The site on Triparma laevis ATG12, a ubiquitin-like protein, posed a problem of mixed chemistry. Lysines lined its strands, glutamates sat in an adjoining loop, and a hydrophobic patch lay between strand and helix. A binder covering such a surface must displace water while still satisfying the charges it buries. The binder here was a 119-residue nanobody. All structures and binding effects were computed, and none was measured.

Target sequence: MSEAASSSTPPAPPPNPPDPKVKIYLMPVGSAPILKRSKFKVSASSPWSQLVMFVRKQLALAPDASLHLYLGSAFSPNMDEQVGGLSECFRVGEELQVQYSIQEAWG

Starting nanobody: EVQLLESGGGLVQPGGSLRLSCAASGRTDDIYSMAWFRQAPGKERELVSEIDVINPPTYADSVKGRFTISRDNSKNTLYLQMNSLKPEDTAVYYCNAEVSGRRSTRDYWGQGTLVTVSS

In silico complex, binder last:
């Protein structure tokens, strides 16, 4: 049980909180090229597919090139999973470390 | 280490425009996000706009529709286009970068560039 709620009147309402963001670190696997911008923040509500499309764009991949993003060396999330939930489960320190690999032969 | 150098501030009449630049150097590949802040005399530093690589930029309500943040990755330079300037936009404008550290991130700040909006 706790004592009285407010000890004083706040002067103004606080600003709207910013959208929660997740810190991403993209790590190439195998022959995947090193990205110029491998560290960035995304909204926690972003779907996994948004990261996949971002990486495809940054690598300028042909439509038939295969790109795979995964966590923990083996887990490939569904495209509609929110990055915030994935971060809760898989982050290392403050970062969600995401591996990516490319296969051009069969996608 | 990241170094940030702002430029583009000056004296401008109300309704005028300025474009601020912030050149980033050093470990720029470790930058998670960049932002513009400002601090008017006697006031706390406030966020003006923030940009990242995937989400749309954000803006303080007081500058929406008038200011545009952008980033030129080939030059590692952050810009703030300020249109329809008002006297209340008078402040020192600071460039900020949130940079990856070992266990946590760190904020780096430029020295600031003064914008004065006065007739």
């Amino acid at each position: 049980m706790s004592e009285a709620a407010s000890s004083s009147t706040p002067p103004a309402p606080p600003p709207n909180p910013p959208d929660p963001k997740v810190k991403i670190y993209l790590m190439p696997v195998g022959s995947a090229p090193i990205l110029k911008r491998s560290k960035f923040k995304v909204s926690a509500s972003s779907p996994w597919s948004q990261l996949v499309m971002f990486v495809r764009k940054q690598l300028a991949l042909a439509p038939d090139a295969s790109l795979h993003l995964y966590l923990g060396s083996a887990f490939s999330p569904n495209m509609d999973e929110q990055v915030g939930g994935l971060s809760e489960c898989f982050r290392v320190g403050e970062e969600l470390q995401v591996q990516y690999s490319i296969q051009e032969a069969w996608g | 280490e990241v170094q940030l150098l702002e430029s583009g501030g000056g004296l401008v009449q109300p309704g005028g425009s300025l474009r601020l630049s912030c050149a980033a150097s050093g470990r720029t590949d470790d930058i998670y996000s960049m932002a513009w802040f400002r601090q008017a005399p006697g006031k706390e530093r406030e966020l003006v706009s923030e940009i990242d690589v995937i989400n749309p930029p954000t803006y303080a309500d007081s500058v929406k529709g008038r200011f545009t943040i952008s980033r030129d990755n080939s030059k590692n330079t952050l810009y703030l286009q300020m249109n329809s300037l008002k006297p209340e936009d008078t402040a020192v404008y600071y460039c900020n970068a949130e940079v990856s550290g070992r266990r946590s991130t760190r904020d780096y700040w430029g020295q600031g560039t003064l914008v004065t909006v006065s007739s």

Numbering runs sequentially along each chain and follows no antibody scheme. Every mutation was made in the binder, on the running best.

The first step, p.Tyr32His/p.Val53Ile/p.Ile54Met, altered CDR1 and CDR2. In CDR1, Tyr32 had rested against target Lys23, Lys39, Phe40, Lys41 and Glu95, hydrogen bonding to the glutamate. In CDR2, Val53 had touched target Arg37, Phe40 and Phe54, and Ile54 had met target Val42, Gln50 and Phe54. This form of the binder was predicted to grip the target far less tightly. No reliable binding geometry emerged, so the loss could not be traced to a particular contact or mutation.

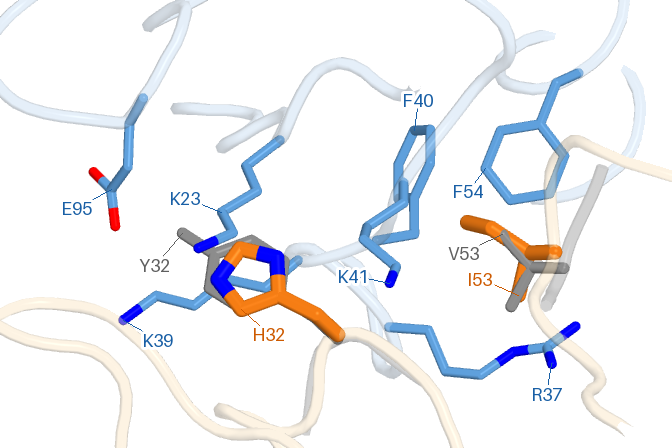
Mutations p.Tyr32His/p.Val53Ile on the earlier pose, with old side chains gray, new ones orange, and target residues, including Phe40 and Phe54, blue. Each close-up shows one of several predicted models, with close polar atoms joined by dashes; some don't hold up in repeat predictions, and the text doesn't count them.

Next, p.Tyr32Glu put an acid where the ring had lain among the target's lysines. In the calculation, this variant engaged the target less strongly than the running best did. Its placement was uncertain, but complementary charge apparently could not replace a broad ring lying against the hydrocarbon stems of the lysines.

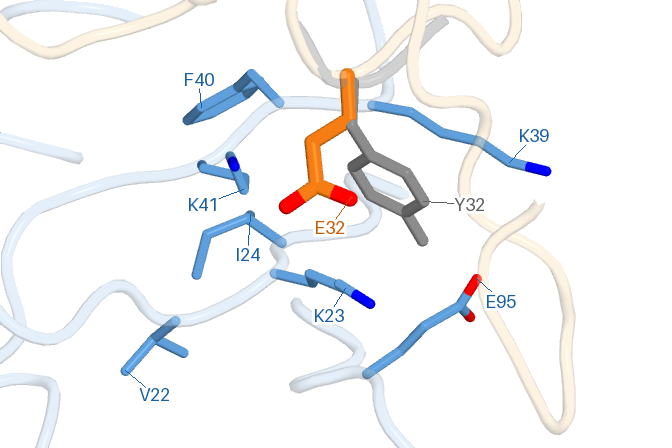
Mutation p.Tyr32Glu on the earlier pose, near target Lys23, Lys39 and Lys41.

The step p.Tyr32Arg/p.Asp52Pro/p.Arg103Gln replaced the same ring, a CDR2 aspartate paired with target Lys21, and a CDR3 arginine that grazed target Glu94. With these mutations, the binder was expected to bind much less tightly. The model could not settle on a complex. Arginine may have been repelled by the lysines, or proline may have distorted CDR2.

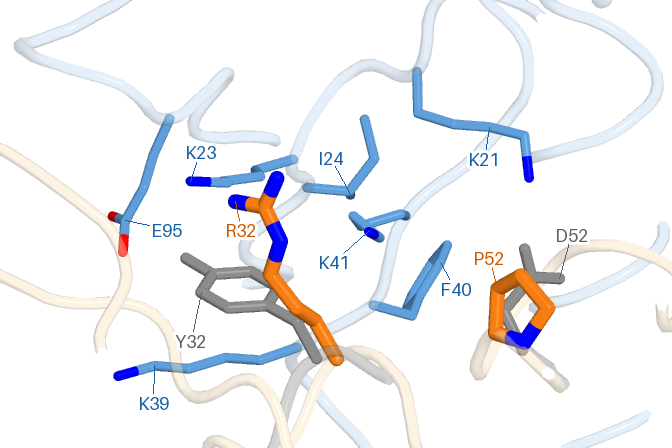
Mutations p.Tyr32Arg/p.Asp52Pro on the earlier pose, near target Lys21, Lys23 and Lys41.

In p.Asp29Thr/p.Tyr32Leu, a CDR1 aspartate that skimmed target Lys39 became threonine, and the ring beside target Phe40 became a branched aliphatic group. Per the model, binding moved downward relative to the running best. There was no trustworthy structure to inspect. Hydrophobicity alone may have been insufficient at binder position 32, although the leucine was not tested separately.

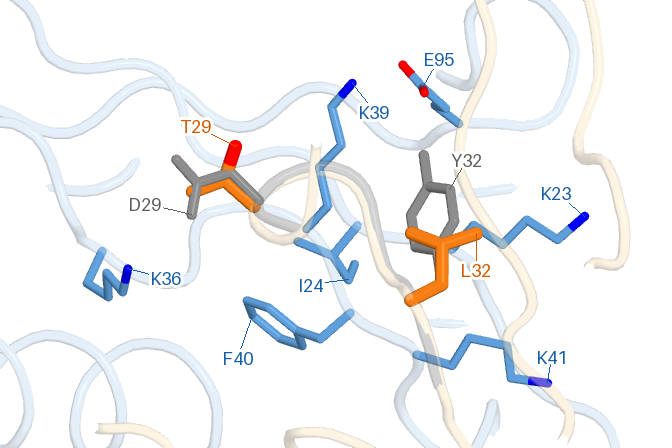
Mutations p.Asp29Thr/p.Tyr32Leu on the earlier pose, near target Lys36, Lys39 and Phe40.

The mutation p.Thr105Ser removed a methyl group in CDR3. The threonine had leaned on target Lys23 and hydrogen bonded to it, while its backbone bonded to target Glu94. In comparison to the running best, the binder carrying serine showed a gain in predicted affinity, and the mutation was carried forward. Serine kept those contacts and added a hydrogen bond to Glu94, perhaps because its hydroxyl could turn more freely.

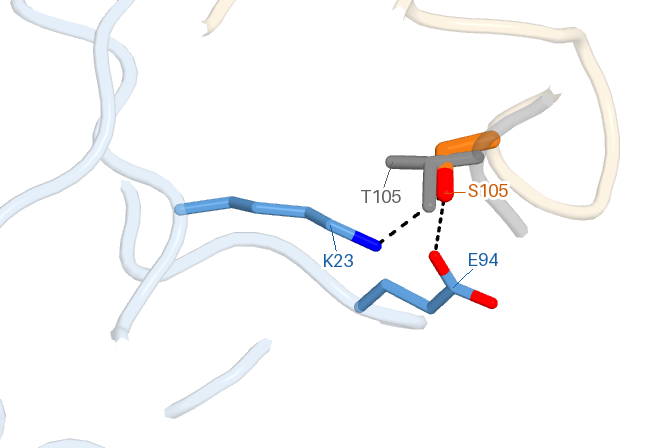
Mutation p.Thr105Ser beside target Lys23 and Glu94, with the old binder overlaid on the new pose.

Then came p.Asp30Asn/p.Asn55Asp/p.Gly101Tyr, spanning all three CDRs. Asp30 had formed a salt bridge with target Lys39, Asn55 had hydrogen bonded to target Ser43, Ser46 and Gln50, and Gly101 had made no lasting contact. Honestly, this mutant looked like an improvement in the prediction, and it became the running best.

Binder Asn30 held Lys39 through a hydrogen bond, while Asp55 formed a salt bridge with target Lys21, settled against Val42 and Ser43, and bonded to that serine's side chain and backbone. Tyr101 found no steady partner. Nearby, the binder's Ser104 and Arg103 backbone gained hydrogen bonds to target Glu94 as the Ser105 backbone lost its own. The new charge pair was a plausible contributor, but no mutation could be credited alone.

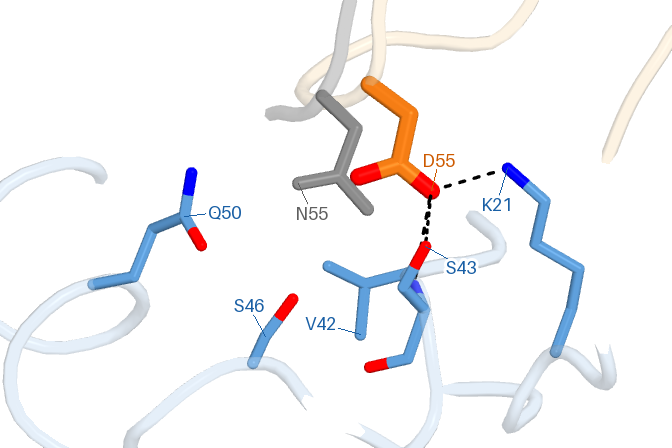
Mutation p.Asn55Asp among target Lys21, Val42, Ser43, Ser46 and Gln50.

The step p.Asp29Gln/p.Tyr32Phe/p.Tyr108Phe changed the aspartate at the fringe of target Lys39, removed the hydroxyl that bonded to target Glu95, and altered a CDR3 tyrosine with no stable contact. This form was modelled as gripping the target about as tightly, and it was not kept. Gln29 and Phe108 stayed peripheral. Phe32 still lay against target Lys23, Lys39 and Phe40, and binder Ser100 picked up a hydrogen bond to Glu95. The ring at position 32 therefore seemed to matter more than its hydroxyl.

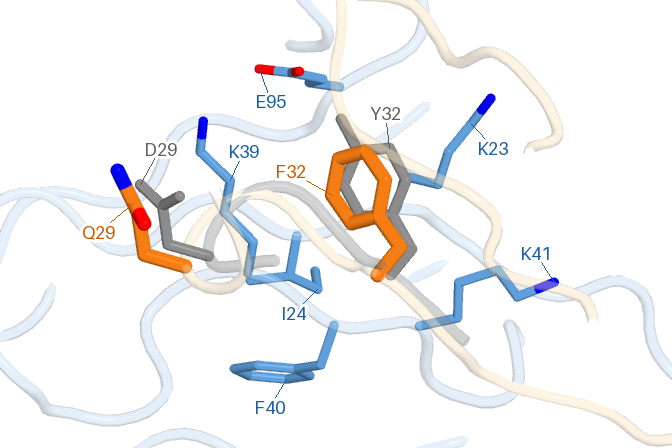
Mutations p.Asp29Gln/p.Tyr32Phe with target Lys23, Lys39, Phe40 and Glu95.

The mutation p.Glu98Tyr replaced a CDR3 glutamate that had made salt bridges to target Lys23 and Lys41. As computed, the variant engaged the target far less strongly than the running best did. It could not be placed with confidence. Tyrosine probably left the lysines without their countercharge, and its bulk may also have crowded them.

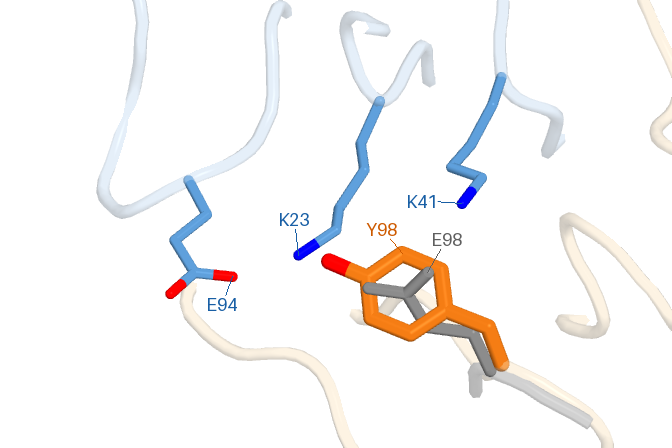
Mutation p.Glu98Tyr on the earlier pose, near target Lys23, Lys41 and Glu94.

Further along CDR3, p.Ser104Thr added a methyl group to a serine that touched and hydrogen bonded to target Glu94. With threonine, the binder was expected to bind about as tightly, so serine stayed. The contacts were unchanged, suggesting that either hydroxyl served.

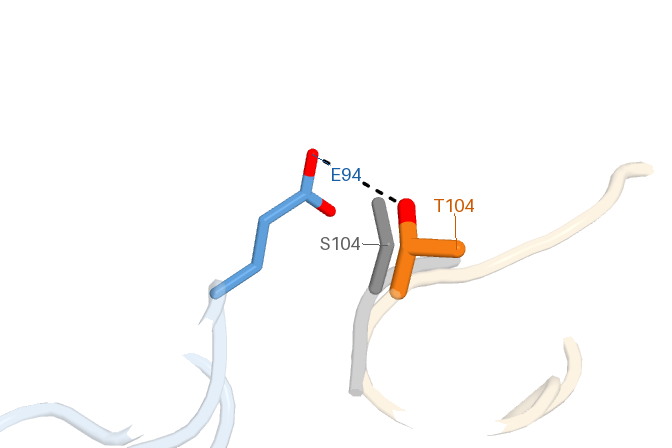
Mutation p.Ser104Thr beside target Glu94.

The step p.Asp29Ser/p.Asp52Glu/p.Arg103Tyr followed. Asp29 had brushed target Lys39, Asp52 had paired with target Lys21, and Arg103 had rested on target Val92 while bonding backbone to backbone with Glu94. Per the model, binding moved neither clearly up nor down, and the running best stood. Ser29 remained marginal, Tyr103 preserved the arginine's contacts, and Glu52 bridged to target Lys41 as well as Lys21. That extra pairing may have added little because binder Glu50 and Glu98 already served Lys41.

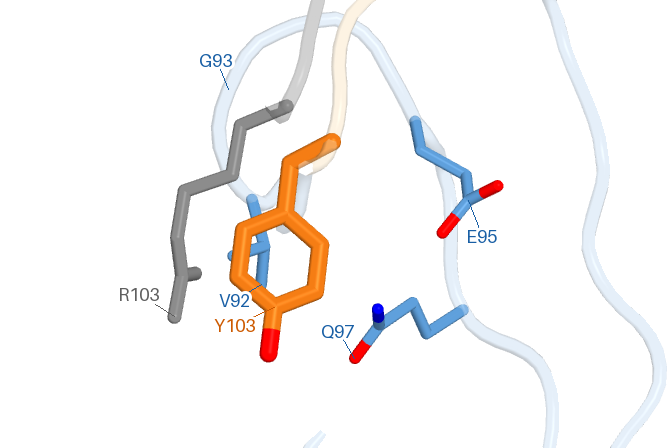
Mutation p.Arg103Tyr near target Val92, Gly93, Glu95 and Gln97.

Within CDR2, p.Glu50Pro/p.Asp55Glu removed the acid paired with target Lys41 and lengthened the one touching target Lys21, Val42 and Ser43. In comparison to the running best, this binder showed a loss of computed affinity. Glu55 retained the aspartate's contacts and also reached target Ser46, but Pro50 had no persistent contact, and binder Asp52 lost its bridge to Lys21. The missing charge pairs or strain from proline were likely causes, though the mutations were not separated.

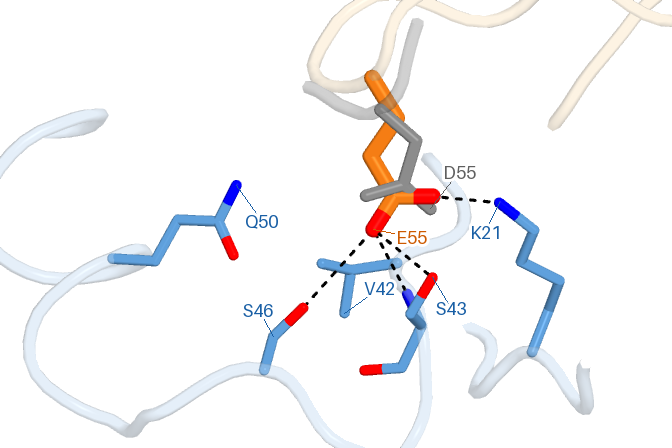
Mutation p.Asp55Glu among target Lys21, Val42, Ser43 and Ser46.

In p.Ile54Leu/p.Ser105Asp, the isoleucine seated on target Phe40, Val42, Gln50 and Phe54 changed its branching, and the serine bonded to target Lys23 became an acid. Frankly, the mutant looked like a large move backward in the model. No dependable arrangement was found. Leucine may have fitted the patch poorly, or aspartate may have been repelled by target Glu94.

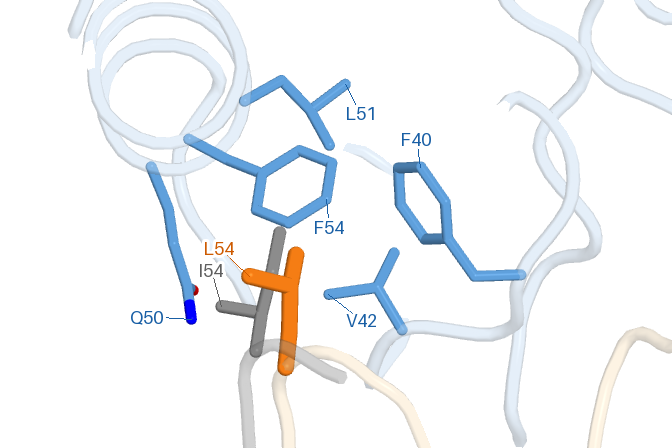
Mutation p.Ile54Leu with target Phe40, Val42, Gln50, Leu51 and Phe54.

The step p.Tyr32Gln/p.Glu98Tyr exchanged both the ring and the acid that contacted target Lys23 and Lys41. This form was predicted to grip the target far less tightly. Its position remained unresolved. Because p.Glu98Tyr alone had caused a large predicted loss, the result said little about glutamine.

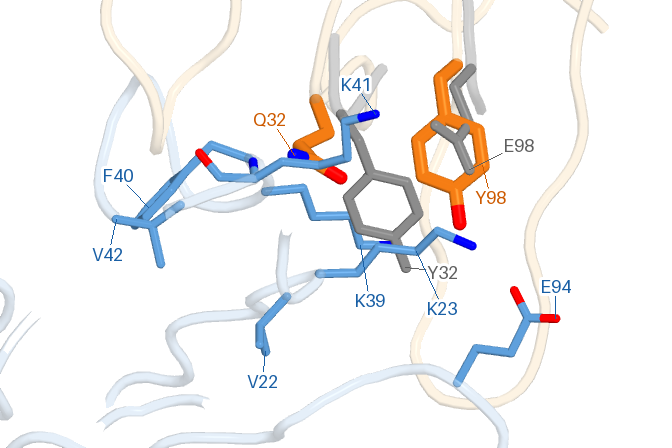
Mutations p.Tyr32Gln/p.Glu98Tyr on the earlier pose, near target Lys23, Phe40 and Lys41.

Next, p.Tyr32Leu/p.Arg103Phe replaced the tyrosine bonded to target Glu95 and the arginine contacting target Val92 and Glu94. In the prediction, this variant engaged the target much less strongly than the running best did. Leu32 still touched target Lys23, Lys39, Phe40 and Lys41 but lacked the bond to Glu95. Phe103 made only glancing contacts, without the backbone bond, and binder Asn30 and Asp55 lost hydrogen bonds to target Lys39 and Ser43, respectively. Despite some new contacts elsewhere, the interface seemed less well seated. Since position 103 had accepted tyrosine, suspicion fell mainly on the leucine.

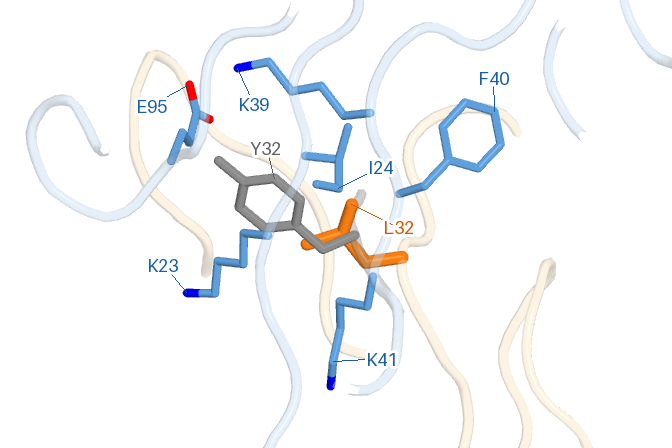
Mutation p.Tyr32Leu among target Lys23, Lys39, Phe40, Lys41 and Glu95.

The step p.Ile54Thr/p.Arg103Tyr/p.Asp107Gly changed the isoleucine on the target's hydrophobic patch, the arginine beside target Val92, and a CDR3 aspartate without a regular partner. With these mutations, the binder was expected to bind far less tightly. The model offered no firm pose. A smaller, polar threonine probably covered the patch poorly, though glycine could also have loosened CDR3.

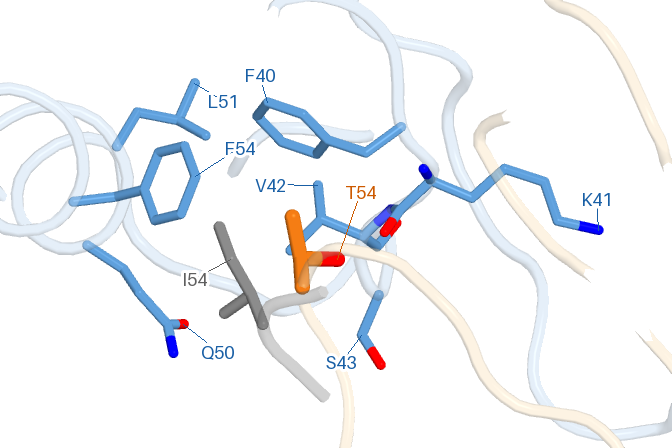
Mutation p.Ile54Thr on the earlier pose, near target Phe40, Val42 and Phe54.

In p.Ile31Trp/p.Glu98Tyr, aromatics replaced a CDR1 isoleucine that only just reached target Arg37 and Lys39, and the glutamate bridging target Lys23 and Lys41. Per the model, binding moved sharply downward relative to the running best. New contacts could not be assigned reliably. Losing Glu98 was probably explanation enough, which left the effect of tryptophan unknown.

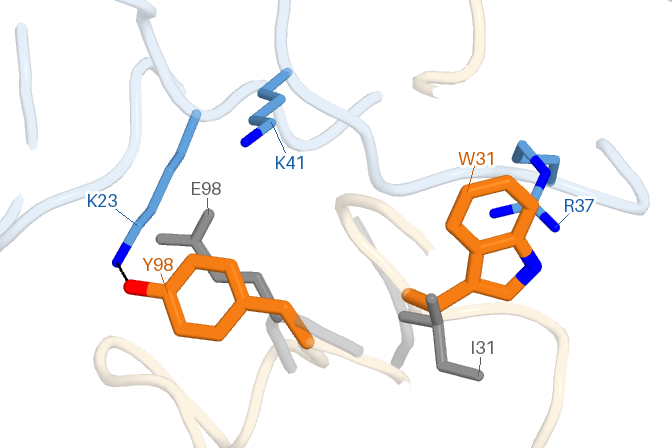
Mutations p.Ile31Trp/p.Glu98Tyr with target Lys23, Arg37 and Lys41.

The step p.Tyr32Asp/p.Ile54Leu/p.Asp107Pro altered the ring among the target's lysines, the isoleucine against target Val42 and Phe54, and the unengaged CDR3 aspartate. In comparison to the running best, this binder showed a large loss of predicted affinity. No convincing complex was obtained. The result echoed earlier losses involving an acid at position 32 or leucine at 54, and proline may also have bent CDR3 unfavorably.

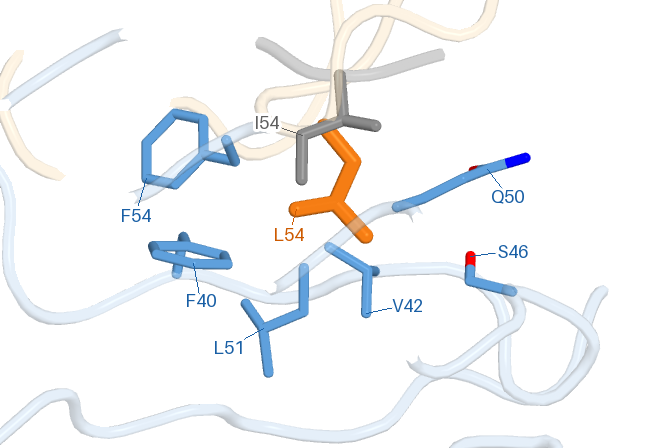
Mutation p.Ile54Leu near target Phe40, Val42, Ser46 and Phe54.

The step p.Asn30Gln/p.Asp52Phe lengthened the amide bonded to target Lys39 and put a ring in place of the acid paired with target Lys21. Honestly, this mutant looked like an improvement in modelled binding, and both mutations were kept. Gln30 retained the hydrogen bond and also lay along Lys39, while Phe52 pressed against target Lys21 and Lys41. The binder shifted, and its Tyr32 gained a backbone-to-backbone bond with Lys41. Binder Asp55 lost a hydrogen bond to target Ser43 and approached the like-charged target Asp19, but still paired with Lys21. Better coverage of the lysine stems plausibly outweighed those costs, though neither mutation was tested alone.

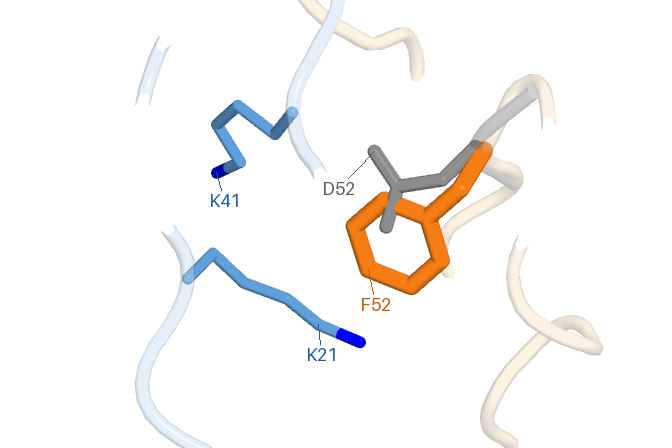
Mutation p.Asp52Phe beside target Lys21 and Lys41, with the old binder overlaid on the new pose.

That design was the best overall, and was predicted to bind far better than the starting nanobody. Relative to the start, it carried p.Asp30Gln/p.Asp52Phe/p.Asn55Asp/p.Gly101Tyr/p.Thr105Ser.

Final nanobody: EVQLLESGGGLVQPGGSLRLSCAASGRTDQIYSMAWFRQAPGKERELVSEIFVIDPPTYADSVKGRFTISRDNSKNTLYLQMNSLKPEDTAVYYCNAEVSYRRSSRDYWGQGTLVTVSS

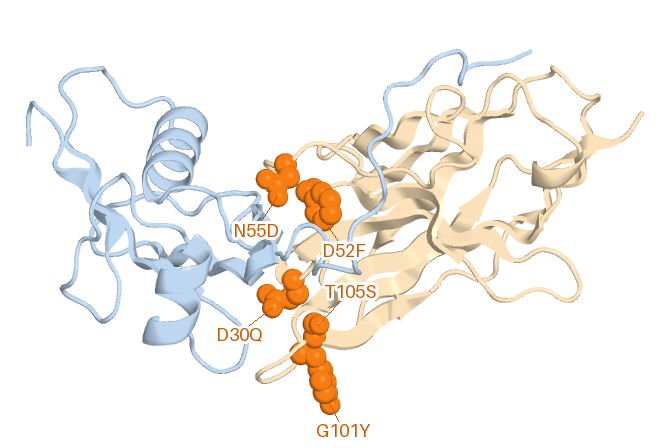
The whole final complex, with the target pale blue, the binder pale orange, and side chains that differ from the start as orange spheres.

Overall, the predictions favored a binder that met both the charged tips and the nonpolar stems of the target's lysines. Acids served the tips, most clearly Glu98 between target Lys23 and Lys41, with less direct support for Glu50 and Asp55. Rings served the stems, with tyrosine or phenylalanine at binder position 32 and phenylalanine at 52, the latter accompanied by Gln30 on target Lys39. Binder Val53 and Ile54 covered the patch around target Phe40 and Phe54. Small hydroxyl residues suited the edge by target Lys23 and Glu94, with serine preferred at binder position 105 and either serine or threonine accepted at 104.

The predictions disfavored tyrosine at binder position 98 and every variant with something other than tyrosine or phenylalanine at 32, even an acid that matched the surrounding charge. They also argued against replacing Ile54, placing an acid at 105, or introducing proline at 50, 52 or 107, although those warnings rested entirely on combined mutations.